# An antibody Fv at the strand surface of PilZ

The starting design was an antibody Fv placed against a mostly β-strand surface of the pilus assembly protein PilZ from Nitrobacteraceae.

Target sequence: MEDKREHERRRVLKGGKIVFNGGRSAIDCTIRNLSAGGATLQVESPLGIPDTFELVVHPDNIIKSCRMAWKKENLIGVAFQKTS

Starting design: VH: DVQLQESGPSLVKPSQTLSLTCSVTGDSVTDDFWSWIRKFPGNRLEYMGFVELDGEAYYNPSLKSRISITRDTSKNQYYLDLNSVTTEDTATYYCANAAGDYWGQGTLVTVSA VL: DIVLTQSPATLSVTPGNSVSLSCRASQSVNSLLHWYQQKSHESPRLLIKYATTLESGIPSRFSGSGSGTDFTLSINSVETEDFGMYFCQQRSDAHATFGGGTKLEIK

Folding the sequences together gives this model.
């Protein structure tokens, strides 16, 4: 029998794109956690990803303005900028 | 506006567990990464760890065996538990978001027999 | 741990003069380096994020520069309200670390 915590933590993983450089650069990511105020993103490599960027959340293509809050290996934690 | 407020005992005996609460208002505790930082006598700052969006915590390796950072989403609070304290754990303890733009006022905790 | 070395430990300045504070990292932190001010009996206050970006509400006399391992906080025309402690922090890793601080005091 699988751990109940593992099943509860297997929420729907969303795809996304990290978009920067005025829209000229995009990197695919997996959105591991998503809330109203932030997200945890998994990337193949964090190299070259700037401290601010746009996140496109699939499949609805919702756009979030992000600032990087922390990094660990292939994970990056971002906070969403609030619109005034 | 987002506001953070530390609460808990100001005096803890050696070998006991130091337990602090951070109350968050103006934001949900599930909507940011929330950390604990302490300032020792002599103005040295030490990052203790933070809690992830799903409640999982990341800890300073030097504290990993004795630290726990947890949260209660219904109360909009997060917590520090530091086990087996010694006088070297005397410090001012701060709660803050991981990005560092919101800080509590800090609470001095003295560990003394 | 990523060690941040701040220099000088104490910097005495006459108000109106300009100063630069140094923070050197033991390994590259790219641009993920932040600066805080802490006055007596206050909590730390974020001044500069991501090495060069001025935090909202911070006076323009503060500026940051550098990348990789060598970073500078500059204060142009120091005011009496600027005296206190200054700390750098890296967040290039989940275990963030702080420098030892520079005390800015009146000459």
């Amino acid at each position: 029998m699988e751990d109940k915590r593992e099943h509860e933590r297997r929420r729907v993983l969303k795809g996304g794109k990290i978009v920067f450089n005025g829209g000229r650069s995009a990197i695919d990511c997996t959105i591991r956690n998503l809330s109203a105020g932030g997200a945890t993103l998994q990337v193949e490599s964090p190299l070259g990803i700037p401290d601010t960027f746009e996140l496109v959340v699939h499949p609805d293509n919702i756009i979030k303005s992000c600032r990087m809050a922390w990094k660990k290996e292939n994970l990056i934690g971002v906070a969403f900028q609030k619109t005034s | 506006d987002v506001q953070l407020q530390e609460s808990g005992p100001s005096l803890v005996k050696p070998s006991q567990t130091l337990s602090l609460t951070c109350s968050v208002t103006g934001d949900s505790v599930t909507d940011d990464f929330w950390s604990w930082i302490r300032k020792f006598p002599g103005n040295r700052l030490e990052y203790m760890g933070f809690v992830e969006l799903d409640g999982e915590a990341y800890y300073n390796p030097s504290l990993k065996s004795r630290i726990s950072i947890t949260r209660d989403t219904s109360k909009n609070q997060y917590y520090l538990d530091l086990n087996s304290v010694t006088t070297e754990d005397t410090a001012t303890y701060y709660c803050a978001n991981a990005a560092g733009d919101y800080w509590g006022q800090g609470t001095l905790v003295t560990v003394s027999a | 741990d990523i060690v941040l070395t701040q220099s000088p430990a104490t910097l005495s300045v006459t108000p109106g003069n300009s100063v630069s504070l140094s923070c050197r990292a033991s390994q590259s932190v790219n641009s993920l380096l932040h600066w805080y001010q802490q006055k007596s009996h206050e909590s730390p206050r974020l001044l500069i994020k991501y090495a060069t970006t001025l935090e909202s509400g911070i006076p323009s006399r503060f500026s940051g520069s550098g990348s990789g391992t060598d970073f500078t906080l500059s204060i142009n025309s120091v005011e009496t309200e600027d005296f206190g402690m200054y700390f750098c922090q890296q967040r290039s890793d989940a275990h963030a670390t702080f420098g030892g601080g520079t005390k800015l005091e009146i000459k």

Antibody residues are marked HC (heavy chain) or LC (light chain) and numbered sequentially along each chain, not by an antibody scheme. All structures and binding effects here were computed, and none was measured.

HC F33, F50 and E52 gathered around target W70, while CDR-H1 and CDR-H2 covered target N33 through T40. The LC lay along target M68 through K72, forming hydrogen bonds to the backbone. Each mutant was built on and compared with the template, meaning the best design up to that point.

## CDR-H2, CDR-H1 and CDR-L3

The first mutant was HC L53->P + LC A94->L. The leucine had rested on target N33, G38 and A39, and the alanine had shared a backbone hydrogen bond with target K71 and touched K72. Modelled with the target, this was seemingly a much weaker binder. It had no reliable pose, and either replacement could have been responsible.

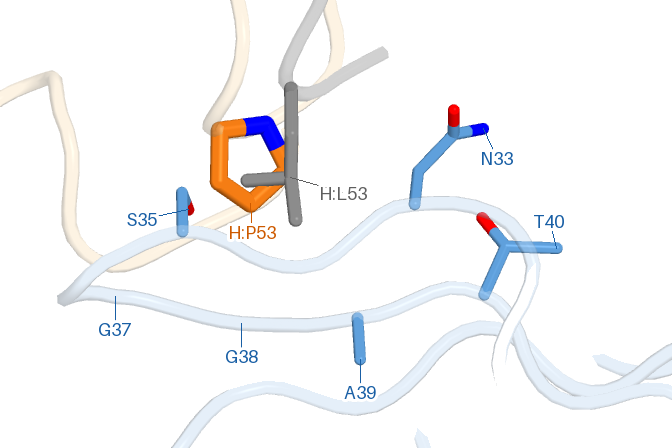
HC L53->P near target N33, G38 and A39, with the old side chain gray, the new one orange and target residues blue. The close-ups each come from a single predicted structure, whose polar contacts are dashed; the text goes by what most predictions agree on, which may be fewer bonds.

HC D31->N replaced an aspartate that hydrogen-bonded to target S35 and lay against A36 and G37. Per the model, recognition probably stayed about the same. The asparagine kept only the G37 contact, suggesting that neither the charge nor that hydrogen bond was essential.

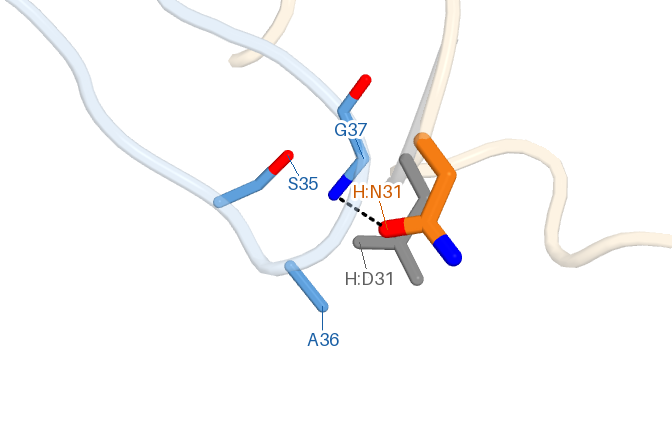
HC D31->N beside target S35, A36 and G37.

HC L53->P + LC T53->E combined the proline at target N33, G38 and A39 with a change to a threonine that had no lasting target contact. The predicted call was greatly reduced binding. No dependable pose emerged, and the proline, shared with the first mutant, became a suspect.

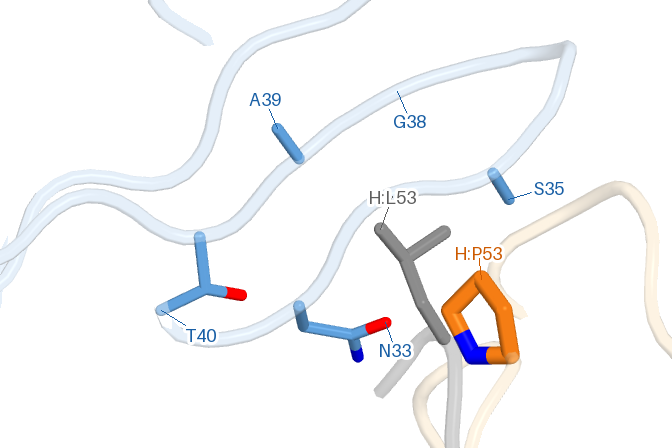
HC L53->P facing target N33, S35, G38, A39 and T40.

LC R91->N shortened a residue that hydrogen-bonded to the backbone of target A69. Its predicted affinity was compromised. The placement became uncertain, perhaps because the shorter side chain could not secure that bond in this template.

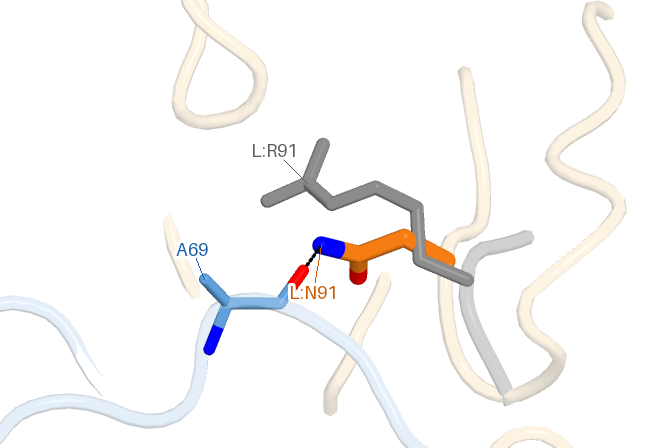
LC R91->N next to target A69.

## The polar contacts and their neighbors

In HC D54->V + LC L32->R + LC Y50->F, the aspartate had formed a salt bridge with target R11 and touched N33. The leucine had lain against target D51 and M68, and the tyrosine had touched D51 and hydrogen-bonded to the M68 backbone. This variant was expected to bind far worse. Its pose was unresolved, and the lost carboxylate, lost hydroxyl and added positive charge were all plausible causes.

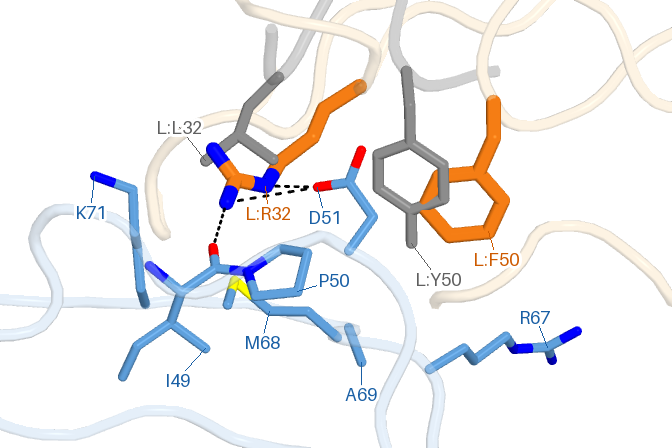
LC L32->R + LC Y50->F near target D51, R67 and M68.

HC D32->G + HC E52->D + HC D101->E came next. HC D32 had no stable contact, HC E52 hydrogen-bonded to target N33 and T40 and leaned on T40 and W70, and HC D101 paired with target R67. The modelled variant appeared a much weaker binder and lacked a trustworthy pose. A shorter acid at HC 52 may have fallen short of its partners, though glycine could also have loosened CDR-H1.

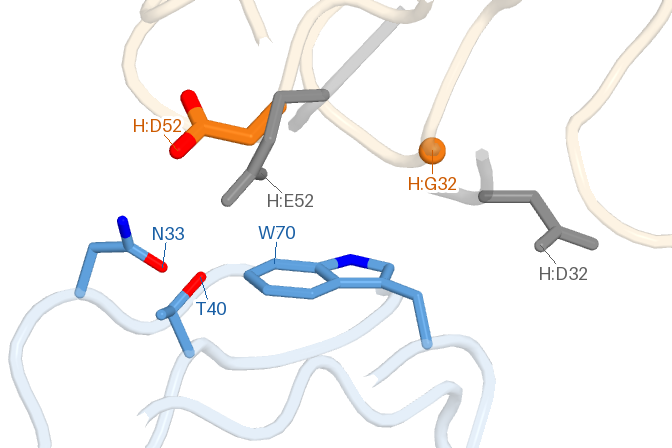
HC E52->D + HC D32->G with target N33, T40 and W70.

HC D31->Q + HC D54->S + LC D93->I removed aspartates that had met target S35 through G37, bridged to R11 and grazed K71, respectively. Per the model, recognition was probably severely impaired. No pose was convincing. Losing acids near basic target residues may have mattered, but their effects were not separated.

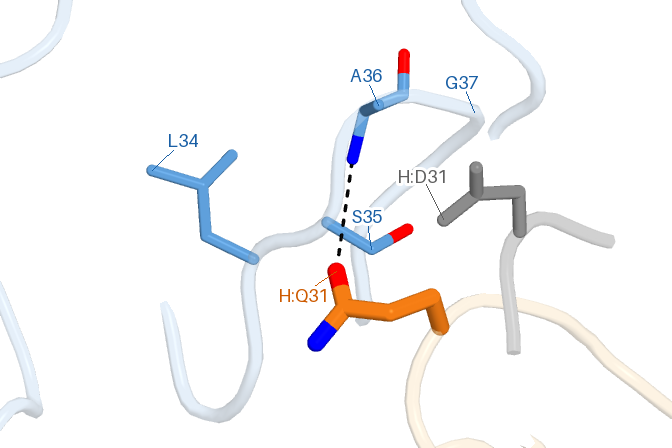
HC D31->Q alongside target L34 through G37.

HC D27->I + HC T30->K + HC D31->R rewrote CDR-H1, which had offered a salt bridge to target K82, a backbone hydrogen bond to S35 and contacts with S35 through G37. The prediction was a large drop in binding. The complex could not be placed reliably, possibly because the loop had become bulky and positive against a target rich in basic residues.

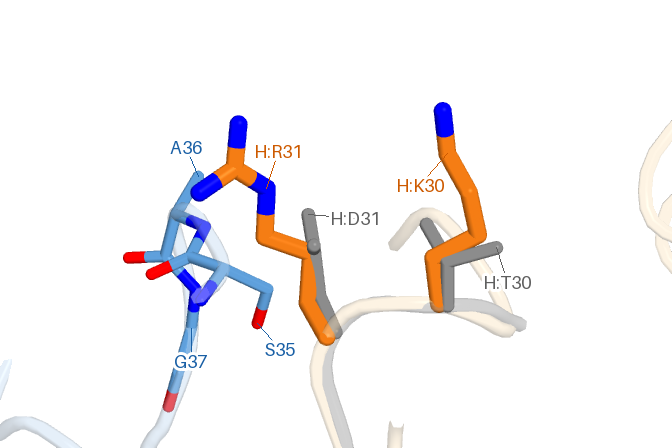
HC D31->R + HC T30->K, overlaid on the template's pose, near target S35, A36 and G37.

HC D31->L + HC F33->W + HC E52->N altered the aspartate at target S35, the ring lying on A69, W70, G77 and V78, and the glutamate reaching N33 and T40. Predicted affinity was badly compromised, with no settled pose. Tryptophan may have crowded the center of the site, although the other replacements also disturbed hydrogen-bonding positions.

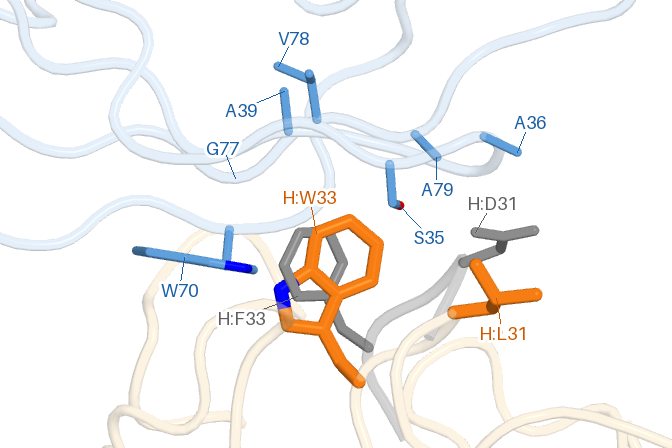
HC F33->W + HC D31->L among target S35, A36, W70, G77 and V78.

## The aliphatic side chains of CDR-L3, CDR-H2 and CDR-L1

LC A94->L was then tested alone, at the alanine that touched target K72 and bonded to the K71 backbone. This variant was expected to bind far worse. It gave no credible pose. Leucine has the same backbone groups as alanine, so its bulk presumably hindered their close approach to the target.

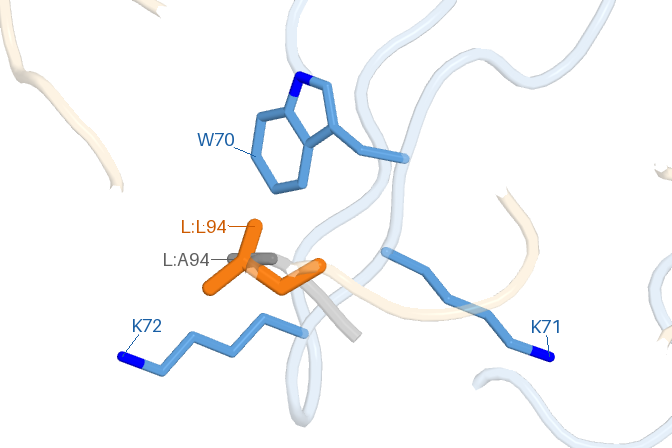
LC A94->L beside target W70, K71 and K72.

HC L53->I + LC L32->Y exchanged the leucine on target N33, G38 and A39 and the one on D51 and M68. In the model it was seemingly a much weaker binder, without a clear placement. Either isoleucine's branch near the backbone or tyrosine's larger ring could have spoiled the fit.

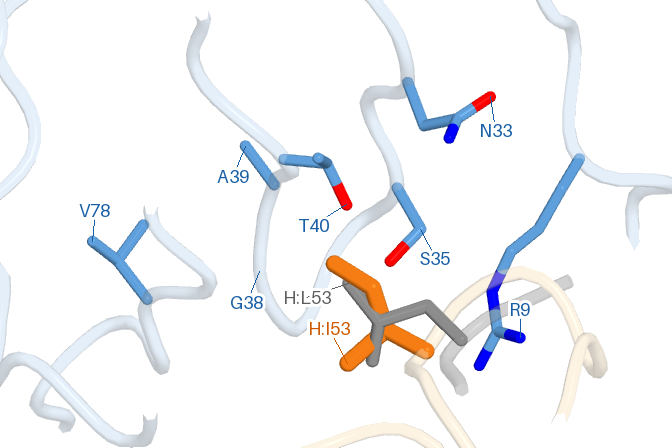
HC L53->I near target N33, G38, A39 and T40.

HC L53->P, on its own, changed only the leucine covering target N33, G38 and A39. Per the model, it probably impaired recognition severely. The pose was again uncertain. Proline alone was thus enough, likely because it shortened the side chain's reach and constrained the loop.

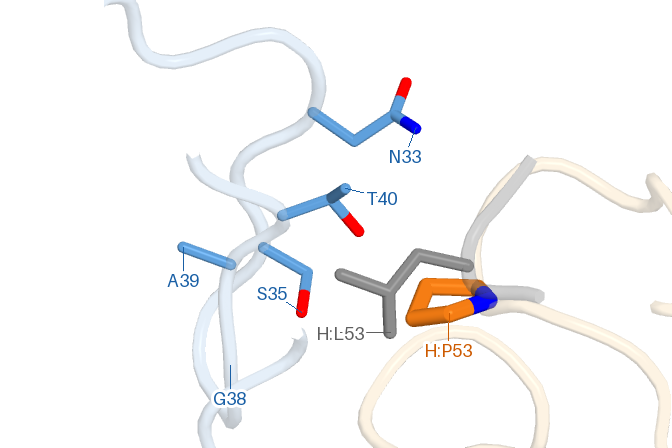
HC L53->P, overlaid on the template's pose, with target N33, S35, G38, A39 and T40.

HC N97->I + LC L32->F replaced an asparagine that only brushed target R67 and the leucine against D51 and M68. The predicted call was sharply reduced binding, and no firm pose was found. An aromatic ring may have fitted poorly at LC 32, but that position was never changed alone.

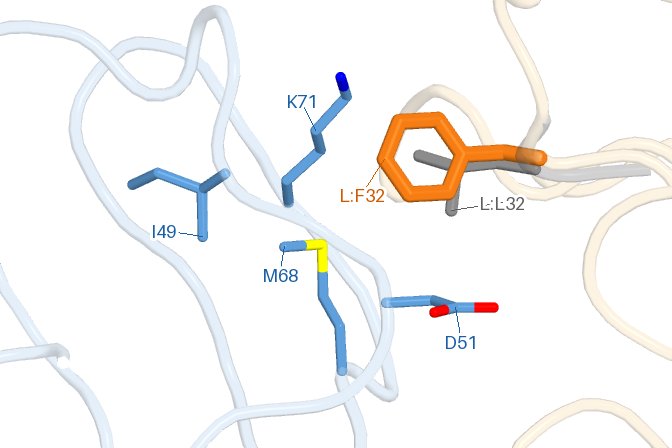
LC L32->F near target I49, D51, M68 and K71.

HC L53->F put a ring where leucine had met target N33, G38 and A39. Predicted affinity was heavily compromised, and the pose was unreliable. Together with the proline result, this suggested that the patch required leucine's shape and not merely a nonpolar side chain.

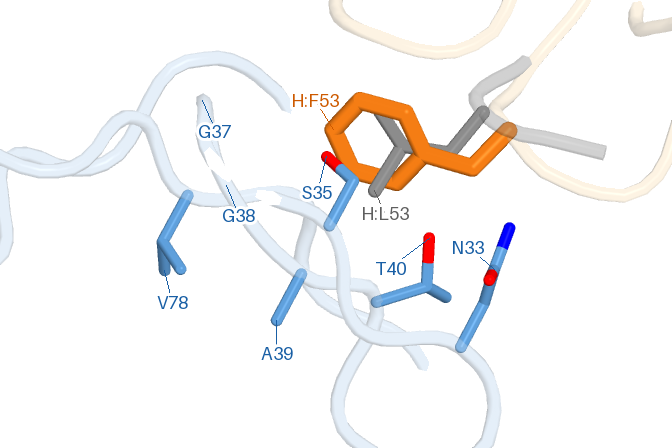
HC L53->F facing target N33, G38, A39 and V78.

## CDR-H3 and CDR-L3 along target R67 to K72

HC A98->V enlarged an alanine with no consistent target contact. This variant was expected to bind better, and it became the template. Valine made only glancing contact with target A69, while HC D31 lost its hold on target S35 and A36 and HC D101 lost its salt bridge to R67. These contacts did not explain the gain.

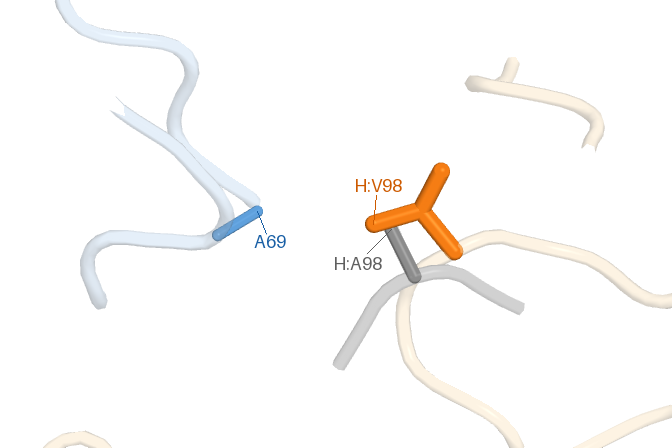
HC A98->V next to target A69.

HC A99->E + LC R91->N + LC S92->N was built on that template. The alanine had no regular partner, the arginine bonded to the target A69 backbone, and the serine skimmed K71. The modelled variant was seemingly a stronger binder and was carried forward.

HC E99 formed a salt bridge with target R67 and touched A69, LC N91 kept the A69 backbone bond, and LC N92 hydrogen-bonded to K71. Elsewhere, HC T30, D31 and F33 regained contacts with target S35, A36 and V78, respectively. More negative charge plausibly suited this basic strand, though no single replacement could be credited. LC R91->N had been unfavorable alone, so its effect apparently depended on its surroundings or was outweighed.

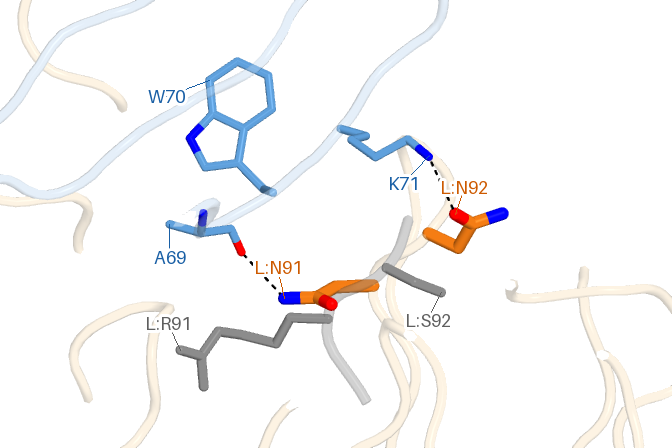
LC R91->N + LC S92->N along target A69, W70 and K71.

In HC D101->E + LC A94->L + LC A96->I, only LC A94 had been in steady contact, with target K71 and K72. Per the model, recognition was probably impaired, and the template stood. HC E101 reached target R67, and LC I96 found no partner. LC L94 touched target K72 but lost the K71 backbone bond, consistent with the earlier inference about its bulk.

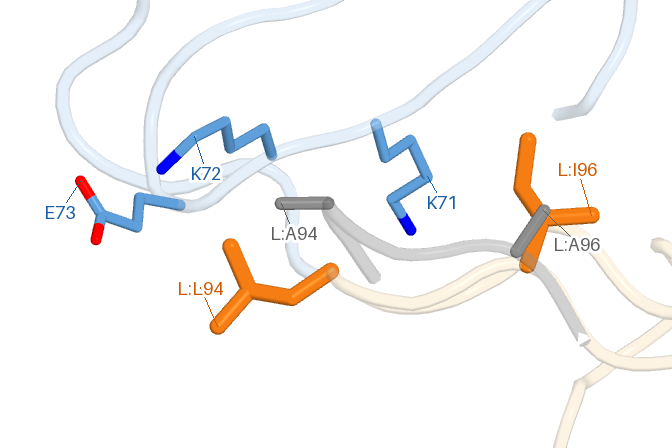
LC A94->L + LC A96->I near target K71, K72 and E73.

HC D31->N + LC A96->I changed an aspartate that now touched target A36 and bonded to its backbone, plus an alanine without lasting contact. The predicted call was enhanced binding, and both replacements were kept. HC N31 preserved the hydrogen bond, LC I96 still stayed off the target, and HC E52 regained contact with target W70. HC D31->N had been neutral in the starting design, so the isoleucine may have helped indirectly, but it was never tested alone.

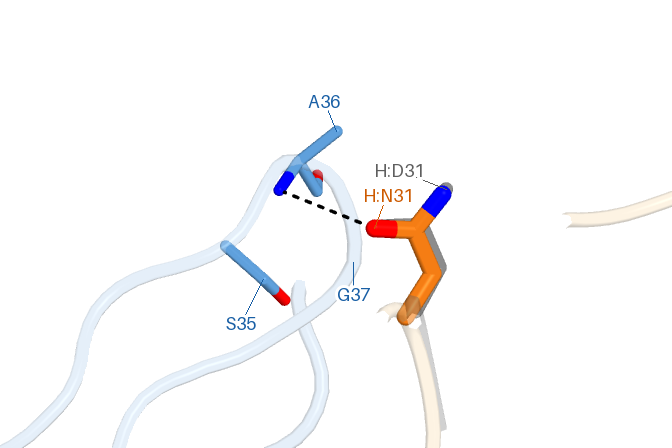
HC D31->N beside target S35, A36 and G37.

## The interface as a whole

The best design carried HC D31->N + HC A98->V + HC A99->E + LC R91->N + LC S92->N + LC A96->I. It had a confidently modelled interface and was predicted to bind far better than the start.

Final design: VH: DVQLQESGPSLVKPSQTLSLTCSVTGDSVTNDFWSWIRKFPGNRLEYMGFVELDGEAYYNPSLKSRISITRDTSKNQYYLDLNSVTTEDTATYYCANVEGDYWGQGTLVTVSA VL: DIVLTQSPATLSVTPGNSVSLSCRASQSVNSLLHWYQQKSHESPRLLIKYATTLESGIPSRFSGSGSGTDFTLSINSVETEDFGMYFCQQNNDAHITFGGGTKLEIK

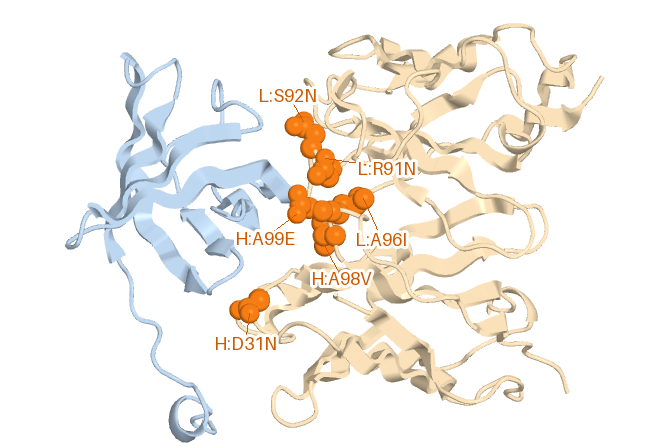
The final complex, with the target pale blue, the Fv pale orange and side chains that differ from the start as orange spheres.

The predictions favored keeping the aromatic HC F33, F50 and Y58 around target W70, glutamate at HC 52 for target N33 and T40, and leucine at HC 53 over G38 and A39. Along the target strand, they favored valine at HC 98 near A69 and, as a group, glutamate at HC 99 facing R67 with asparagines at LC 91 and 92. LC L32 and Y50 held target M68, and a small residue at LC 94 allowed backbone pairing with K71. HC 31 accepted aspartate or asparagine. The starting salt bridges to target R11 and K82 were absent from the final model, so they appeared dispensable.

The clearest things to avoid were proline or phenylalanine at HC 53 and leucine at LC 94. Larger residues at LC 32 and positive charge in CDR-H1 were also disfavored, though only in combinations. Overall, the predictions favored preserving the close-fitting core and adding modest packing and acidic or neutral polar groups along target R67 through K71.